Client: My target is a MerR family transcriptional regulator from Bacillota, possibly just one domain of it. Its sequence is: MVRKYYLQIYRHPLYSQDEAGWVQIQSLGIHPEVVRRLAELGIVEVVDDRLRADEVRRLYKVLRLRQTLGVNLPGASIIADLLDRIESLQQEVERLRRR

The starting design, an 88-residue minibinder, is: MTQVEREIILILEGLAEIEVQIQILRGAVPPAARSWGRRARAASGEEDAESLKQQGAEAVAFLESLIQRLQNIAAAFEELLPQRRREQ

A model of the two together, with the target as the first chain:
Amino acid sequence: MVRKYYLQIYRHPLYSQDEAGWVQIQSLGIHPEVVRRLAELGIVEVVDDRLRADEVRRLYKVLRLRQTLGVNLPGASIIADLLDRIESLQQEVERLRRR
Amino acid sequence: MTQVEREIILILEGLAEIEVQIQILRGAVPPAARSWGRRARAASGEEDAESLKQQGAEAVAFLESLIQRLQNIAAAFEELLPQRRREQ
């Protein structure tokens, strides 16, 4: 049942990264099947049961959006991307307007 | 300037995808047991179903607000590109 994923939804860095910035799936406090599902959809990249640290941040954001909004995983990924870009896009518009 | 046009296209494509998600969320609220309704049935019945229905309405409202922000940004970009040059 998906409701158990709302439990503090991985609030602190539960992961340790190796020398190249990779984090093992097992250390994330998330069912590995959920992480593999995201990789299957192309939302994050998993290699040999590991994620890059920046992919871990994206993983949590996508899961948080799915949990709070109820959207599906592809939708959560798209929304996460748009939210990340909206501040920079708004700044660029304001910069161009001043000229 | 090609970069700015590319940003506009990406925004418009993102808006289309958000619209799809809104339609899914509204379709997931009906009594069909494919999404929140199925979870509510398994948990505690009508009280959980009402909470999930409220959560869906709030999610749609958030997404509609996001659409509005993105539409405003895209429109502002469109106003700046070729119209700025012509006015000179």

How does it sit?

Consultant: Two binder helices lie against a largely helical, hydrophobic stretch of the target. On the first, Glu7 forms a salt bridge with target Arg85, Ile18 meets target Leu82, and Gln21 hydrogen-bonds to target Asn72. On the second, Phe62, Leu66, Leu70, Phe77 and Leu80 follow the target from Leu69 to Arg97. Nothing here is measured in a lab: structures are computed, and each effect is judged from the predicted interface. Each mutant of the binder is compared with the baseline, the best design so far.

Client: What do Val4 to Thr and Trp36 to Phe do to binding?

Consultant: Decline, and a steep one in the prediction, with no reliable pose left. In the baseline, Val4 grazes target Leu96 and Trp36 rests on target Gly70. The smaller ring may cover that loop less well, but either mutation could be responsible.

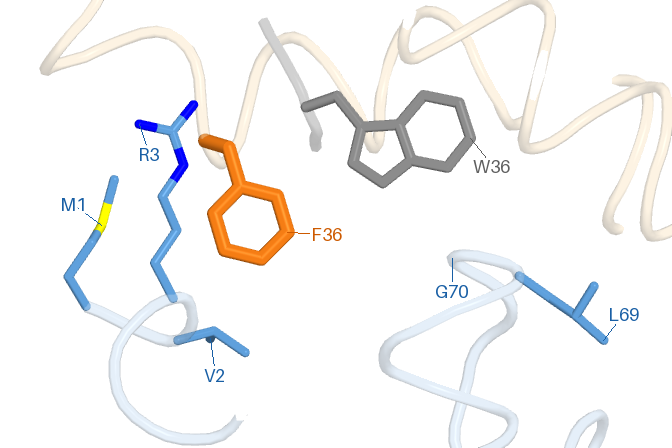
Trp36 to Phe, overlaid on the baseline pose near target Leu69 and Gly70, with the old side chain gray, the new one orange and target residues blue. In every panel, a dashed line is a polar contact in that particular model; the discussion ignores those that don't recur across predictions.

Client: Say we engineer in Val4 to Asp and Arg39 to Lys. Gain, loss or no real change?

Consultant: A large predicted loss, again without a dependable pose. Asp would bring a charge near the target's hydrophobic Leu96. Still, Val4 hardly touches it and Arg39 has no stable contact, so the interface explains little.

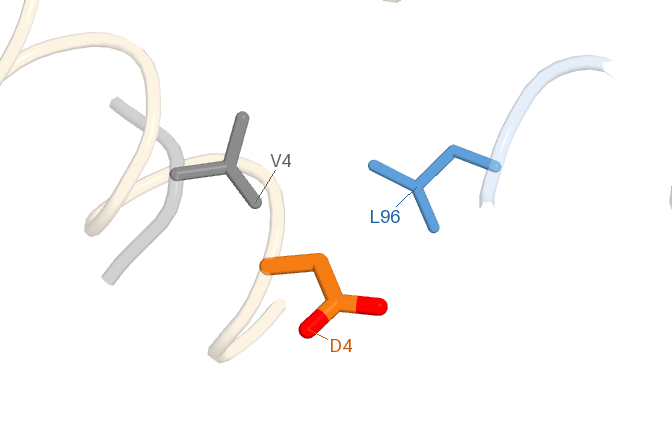
Val4 to Asp, overlaid on the baseline pose beside target Leu96.

Client: Are Phe62 to Val and Leu80 to Met likely to be harmful?

Consultant: Yes, the prediction is much worse, and the binder can't be placed with confidence. Phe62 spans target Leu69 and Leu83, which Val is probably too short to do. The flexible Met also replaces a leucine lying against target Leu96 and Arg97.

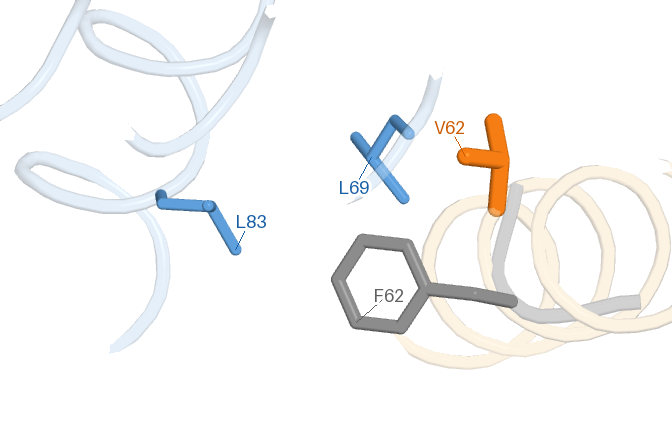
Phe62 to Val, overlaid on the baseline pose with target Leu69 and Leu83.

Client: Do Leu66 to Phe and Leu80 to Trp improve binding, or are they a liability?

Consultant: They're a serious predicted liability, and no clear pose emerges. Leu66 fits against target Leu83 and Ile86, and Leu80 against target Leu96 and Arg97. Both replacements stay hydrophobic, but one or both rings may be too bulky.

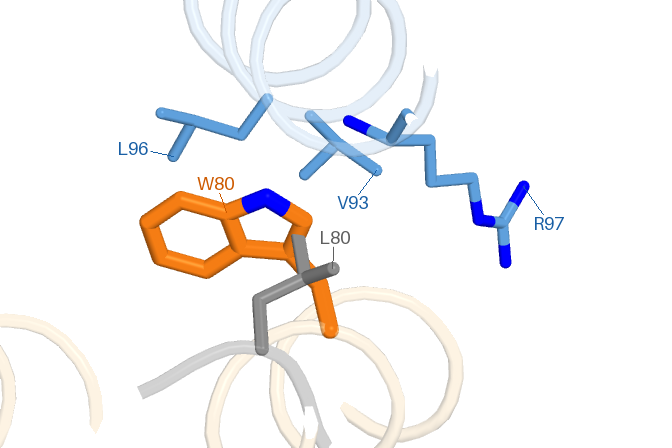
Leu80 to Trp, overlaid on the baseline pose near target Val93, Leu96 and Arg97.

Client: Give me a verdict on Leu10 to Ile with Leu70 to Asn.

Consultant: Decline, predicted to be severe, with the placement uncertain. Leu10 only brushes target Arg85, while Leu70 packs against target Leu82. I suspect the Asn, since burying an amide against hydrocarbon costs it its hydrogen bonds to water.

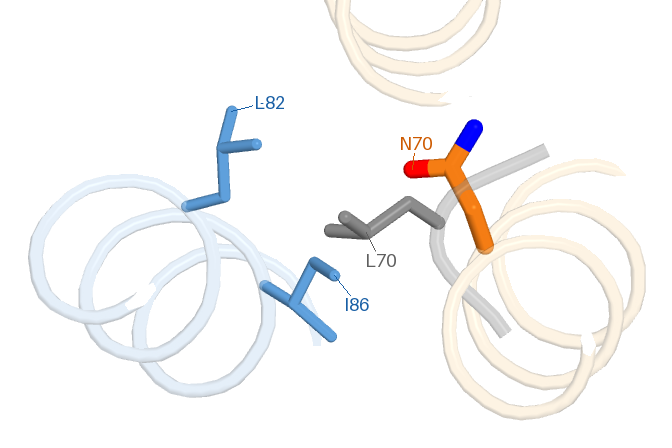
Leu70 to Asn, with target Leu82 and Ile86.

Client: Suppose we put in Glu17 to Asp and Ile18 to Val. Gain, loss or neither?

Consultant: A heavy modelled loss, with no trustworthy pose. Glu17 leans on target Ile78 and Ile18 on target Leu82. Each mutation keeps the chemistry but removes a carbon, so reach may matter here.

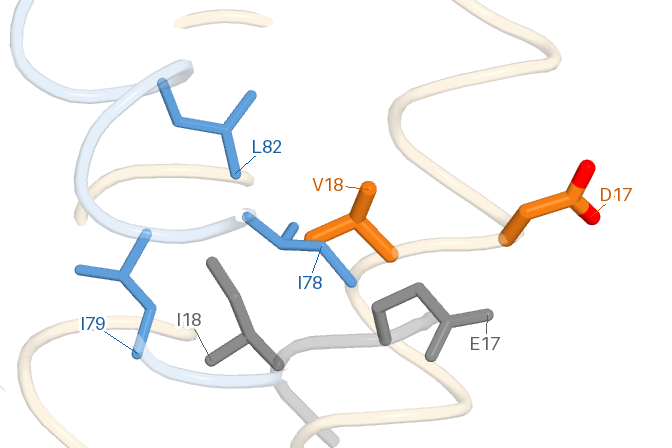
Glu17 to Asp and Ile18 to Val, overlaid on the baseline pose near target Ile78, Ile79 and Leu82.

Client: Would Ile24 to Val and Leu25 to Phe do harm?

Consultant: Yes, considerable harm is predicted, and the pose becomes unreliable. Ile24 just skims target Asn72, and Leu25 sits on target Gly70. A rigid ring may fit poorly where the leucine does, though the Val could contribute.

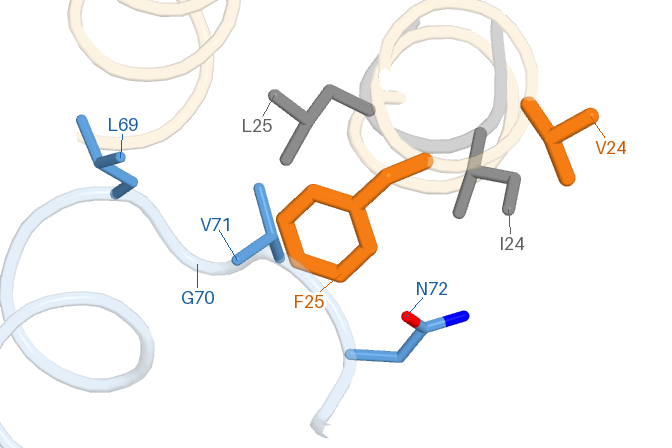
Ile24 to Val and Leu25 to Phe, overlaid on the baseline pose along target Leu69 to Asn72.

Client: Gln21 to Leu with Phe62 to Tyr: improvement or liability?

Consultant: A major liability in the prediction, which settles on no convincing pose. Gln21 touches target Val71 and Gly75 and hydrogen-bonds to target Asn72, backbone included. Leu can't make those bonds, and Tyr adds a hydroxyl to a ring lying among target leucines.

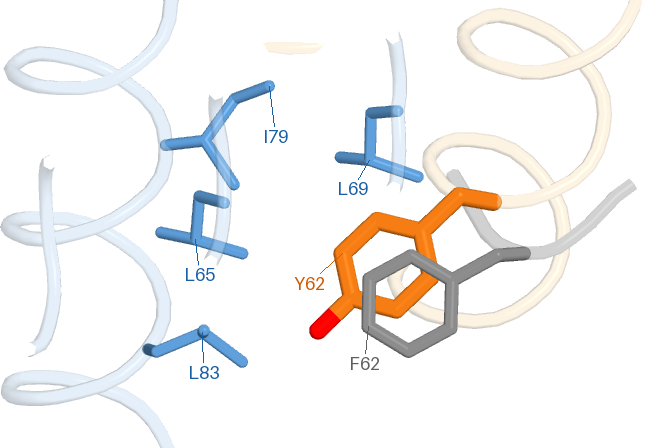
Phe62 to Tyr, with target Leu65, Leu69, Ile79 and Leu83.

Client: How would you sum up Glu17 to Lys with Leu70 to Gln?

Consultant: A sharp predicted decline, with no firm placement. Lys reverses a charge beside target Ile78, and Gln replaces the leucine on target Leu82. As with Asn, the result is consistent with position 70 disliking polar groups, although neither amide appears alone.

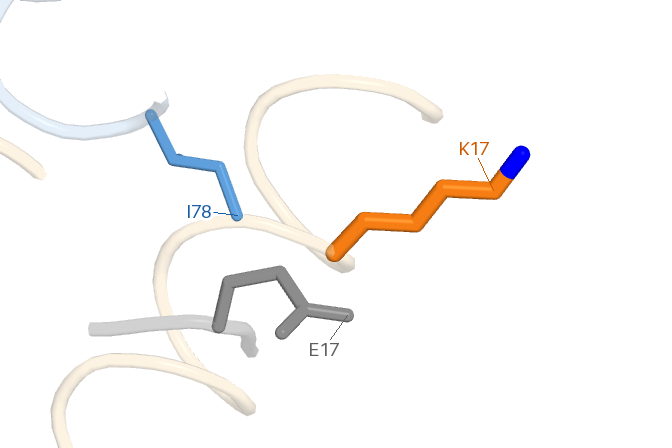
Glu17 to Lys, overlaid on the baseline pose beside target Ile78.

Client: Say we introduce Pro31 to Ile and Arg39 to Lys. Which way does binding go?

Consultant: Far down, in the prediction, and the pose is in doubt. Neither original residue touches the target consistently, so contacts don't account for it. Losing the proline might alter the binder's own shape.

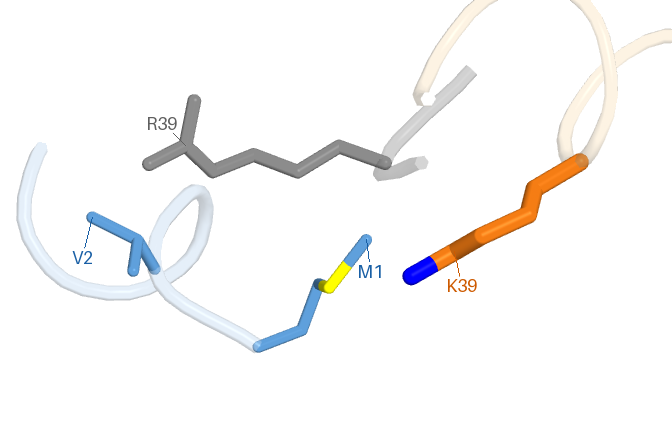
Arg39 to Lys, overlaid on the baseline pose near target Met1 and Val2.

Client: Are Leu12 to Arg and Asp48 to Glu likely to hurt?

Consultant: No, they're predicted to be beneficial, and this mutant becomes the baseline. Neither position has a lasting target contact before or after, so the interface offers no explanation. Arg may suit an exposed site, and Glu generally favors helices more than Asp, but those are guesses.

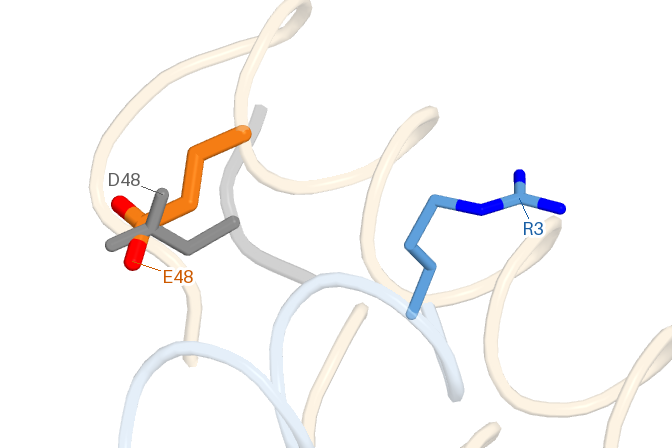
Asp48 to Glu, with target Arg3.

Client: On that baseline, do Gln21 to Leu and Phe62 to Tyr help or hinder?

Consultant: They hinder badly in the prediction, again leaving no credible pose. The same things are at stake: Gln21's hydrogen bonds to target Asn72 and Phe62's fit against target Leu69 and Leu83.

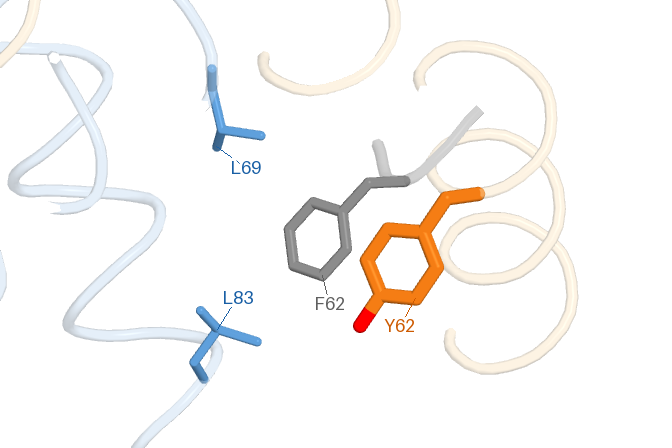
Phe62 to Tyr, overlaid on the baseline pose with target Leu69 and Leu83.

Client: A verdict on Phe62 to Tyr with Arg69 to His?

Consultant: Decline, a large one as modelled. Tyr62 keeps target Leu69 but loses target Leu83, and His69 gives up the arginine's contact with target Ile86. Every mutant carrying Tyr62 fares poorly, which suggests the hydroxyl is unwelcome, though it always comes with another mutation.

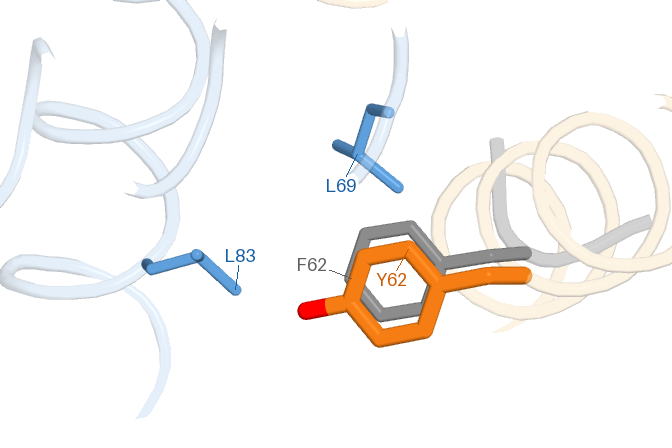
Phe62 to Tyr, with target Leu69 and Leu83.

Client: Say we build in Gln21 to Asn and Ser35 to Asn. Gain, loss or no real change?

Consultant: A predicted gain, so both carry forward. The pose shifts: Asn21 meets target Leu82, giving up Gln21's contacts around target Asn72. Asn35 hydrogen-bonds to the backbone of target Gly70, where Ser had no steady contact. Glu7 and Ile11 move from target Leu89 to Leu96, and Glu7 loses its salt bridge to target Arg85, which Glu17 now touches. The new hydrogen bond may help hold this arrangement, but the credit belongs to the pair.

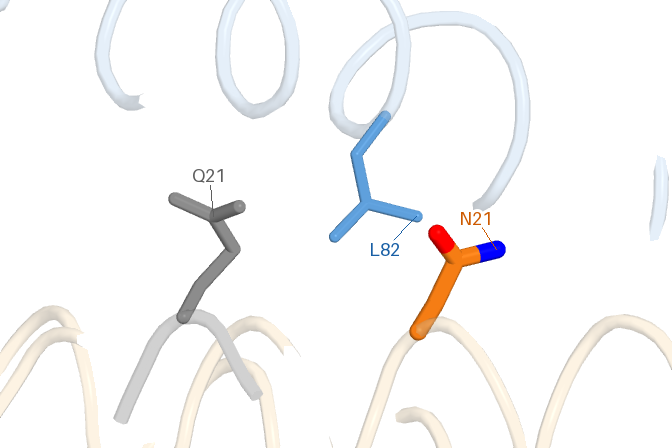
Gln21 to Asn beside target Leu82, with the old binder overlaid on the new pose.

Client: Are Ala40 to Tyr and Phe77 to Leu likely to be harmful?

Consultant: No, they're predicted to be about neutral, and the baseline stays. Position 40 makes no steady contact either way. Phe77 covers target Leu89, Glu92, Val93 and Leu96, whereas Leu keeps only Val93. Gains elsewhere may compensate: Arg39 hydrogen-bonds to the backbone of target Gln67, Asn35 packs against target Gly70, and Phe62 against target Leu83.

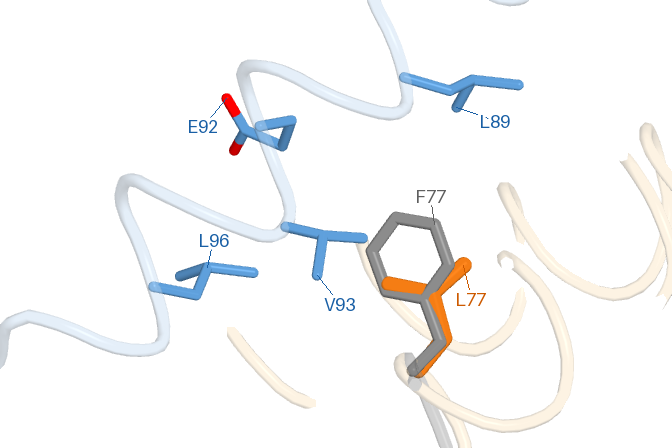
Phe77 to Leu, with target Leu89, Glu92, Val93 and Leu96.

Client: Do Ile18 to Val and Phe77 to Ala improve binding, or are they a liability?

Consultant: They're a predicted liability. Ile18 lies on target Leu89 in the shifted pose, and Val scarcely reaches it. Ala77 only grazes target Val93, which Ala76 also loses. A new hydrogen bond from Arg69 to target Gln90 apparently can't make up for the lost hydrophobic packing.

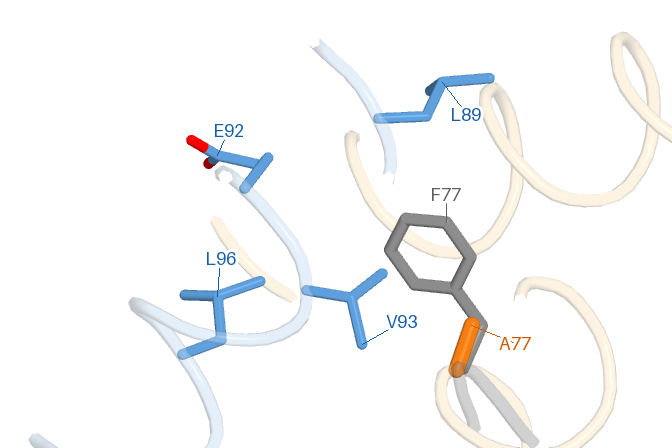
Phe77 to Ala, with target Leu89, Glu92, Val93 and Leu96.

Client: Leu25 to His with Ala59 to Gln?

Consultant: Decline, predicted to be drastic, with no dependable pose. Leu25 now packs against target Ile79 and Leu82, and Ala59 against target Leu69. Both mutations put polar groups on hydrophobic surfaces, and Gln may also crowd its site.

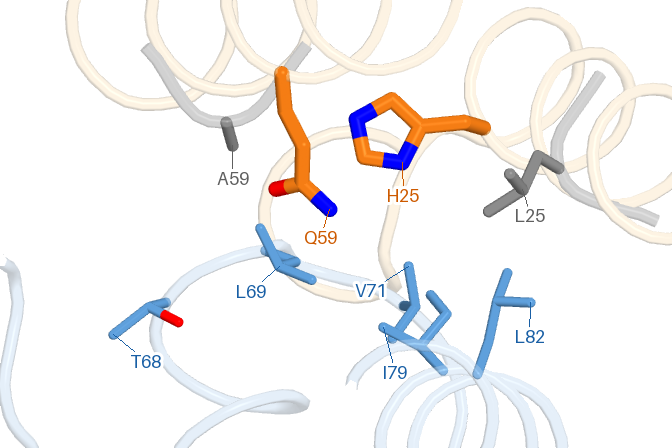
Leu25 to His and Ala59 to Gln, overlaid on the baseline pose near target Leu69, Ile79 and Leu82.

Client: Suppose we engineer in Leu70 to Phe and Leu80 to Ile. Gain, loss or neither?

Consultant: A predicted gain, and both are kept. Phe70 retains the leucine's contacts with target Leu82 and Ile86 and adds Leu89, while Ile80 keeps target Leu96 but drops Arg97. Leu10, Phe62 and Arg69 pick up packing against target Glu92, Leu83 and Ile86, respectively; Glu17 and Phe77 lose theirs against target Arg85 and Glu92. The ring plausibly fills the hydrophobic patch better, though its effect isn't isolated.

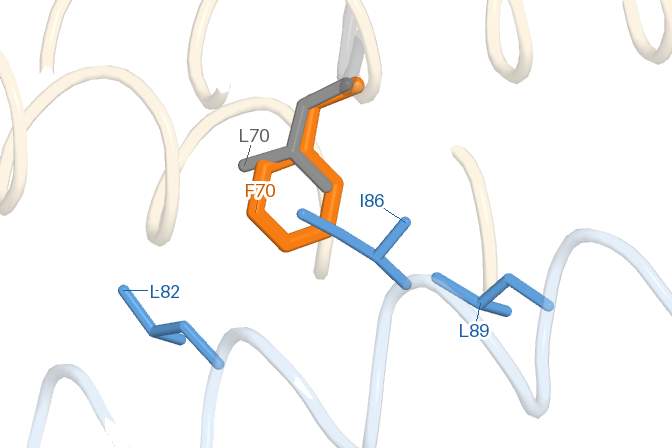
Leu70 to Phe, with target Leu82, Ile86 and Leu89.

Client: Which design is best overall?

Consultant: That last mutant, which combines Arg12, Asn21, Asn35, Glu48, Phe70 and Ile80. It is predicted to be far better than the start, with a confidently modelled interface. Its sequence is: MTQVEREIILIREGLAEIEVNIQILRGAVPPAARNWGRRARAASGEEEAESLKQQGAEAVAFLESLIQRFQNIAAAFEEILPQRRREQ

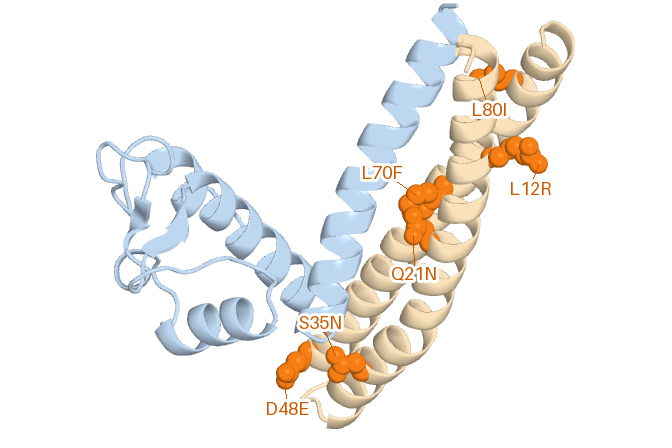
The final complex, with the target pale blue, the binder pale orange and side chains that differ from the start as orange spheres.

Client: So what does this target want from a binder?

Consultant: The predictions favor hydrophobic cover along target Leu69, Leu82, Leu83, Ile86, Leu89, Val93 and Leu96. On the binder, that means Phe at 62 and 70, Leu at 25 and 66, Ile at 18 and 80, a small residue at 59 and a sizeable hydrophobe at 77.

Polar contacts frame that core. In the best model, Asn35 and Trp36 hydrogen-bond to the backbone of target Gly70 and Leu69, and Asn21 sits on target Leu82. Glu17 pairs with target Arg85, Glu79 with target Arg97, and Arg69 with target Glu87, while the binder's Glu7 and Glu87 both pair with target Arg99.

Because the mutations come in pairs, the warnings are inferences. The predictions argue against polar groups at 25, 59, 62 and 70, against shrinking Ile18 or Phe62, and against cutting position 77 down to Ala. Added bulk is favored only selectively: a ring fares well at 70, while mutants with rings at 25, 66 or 80 fare poorly.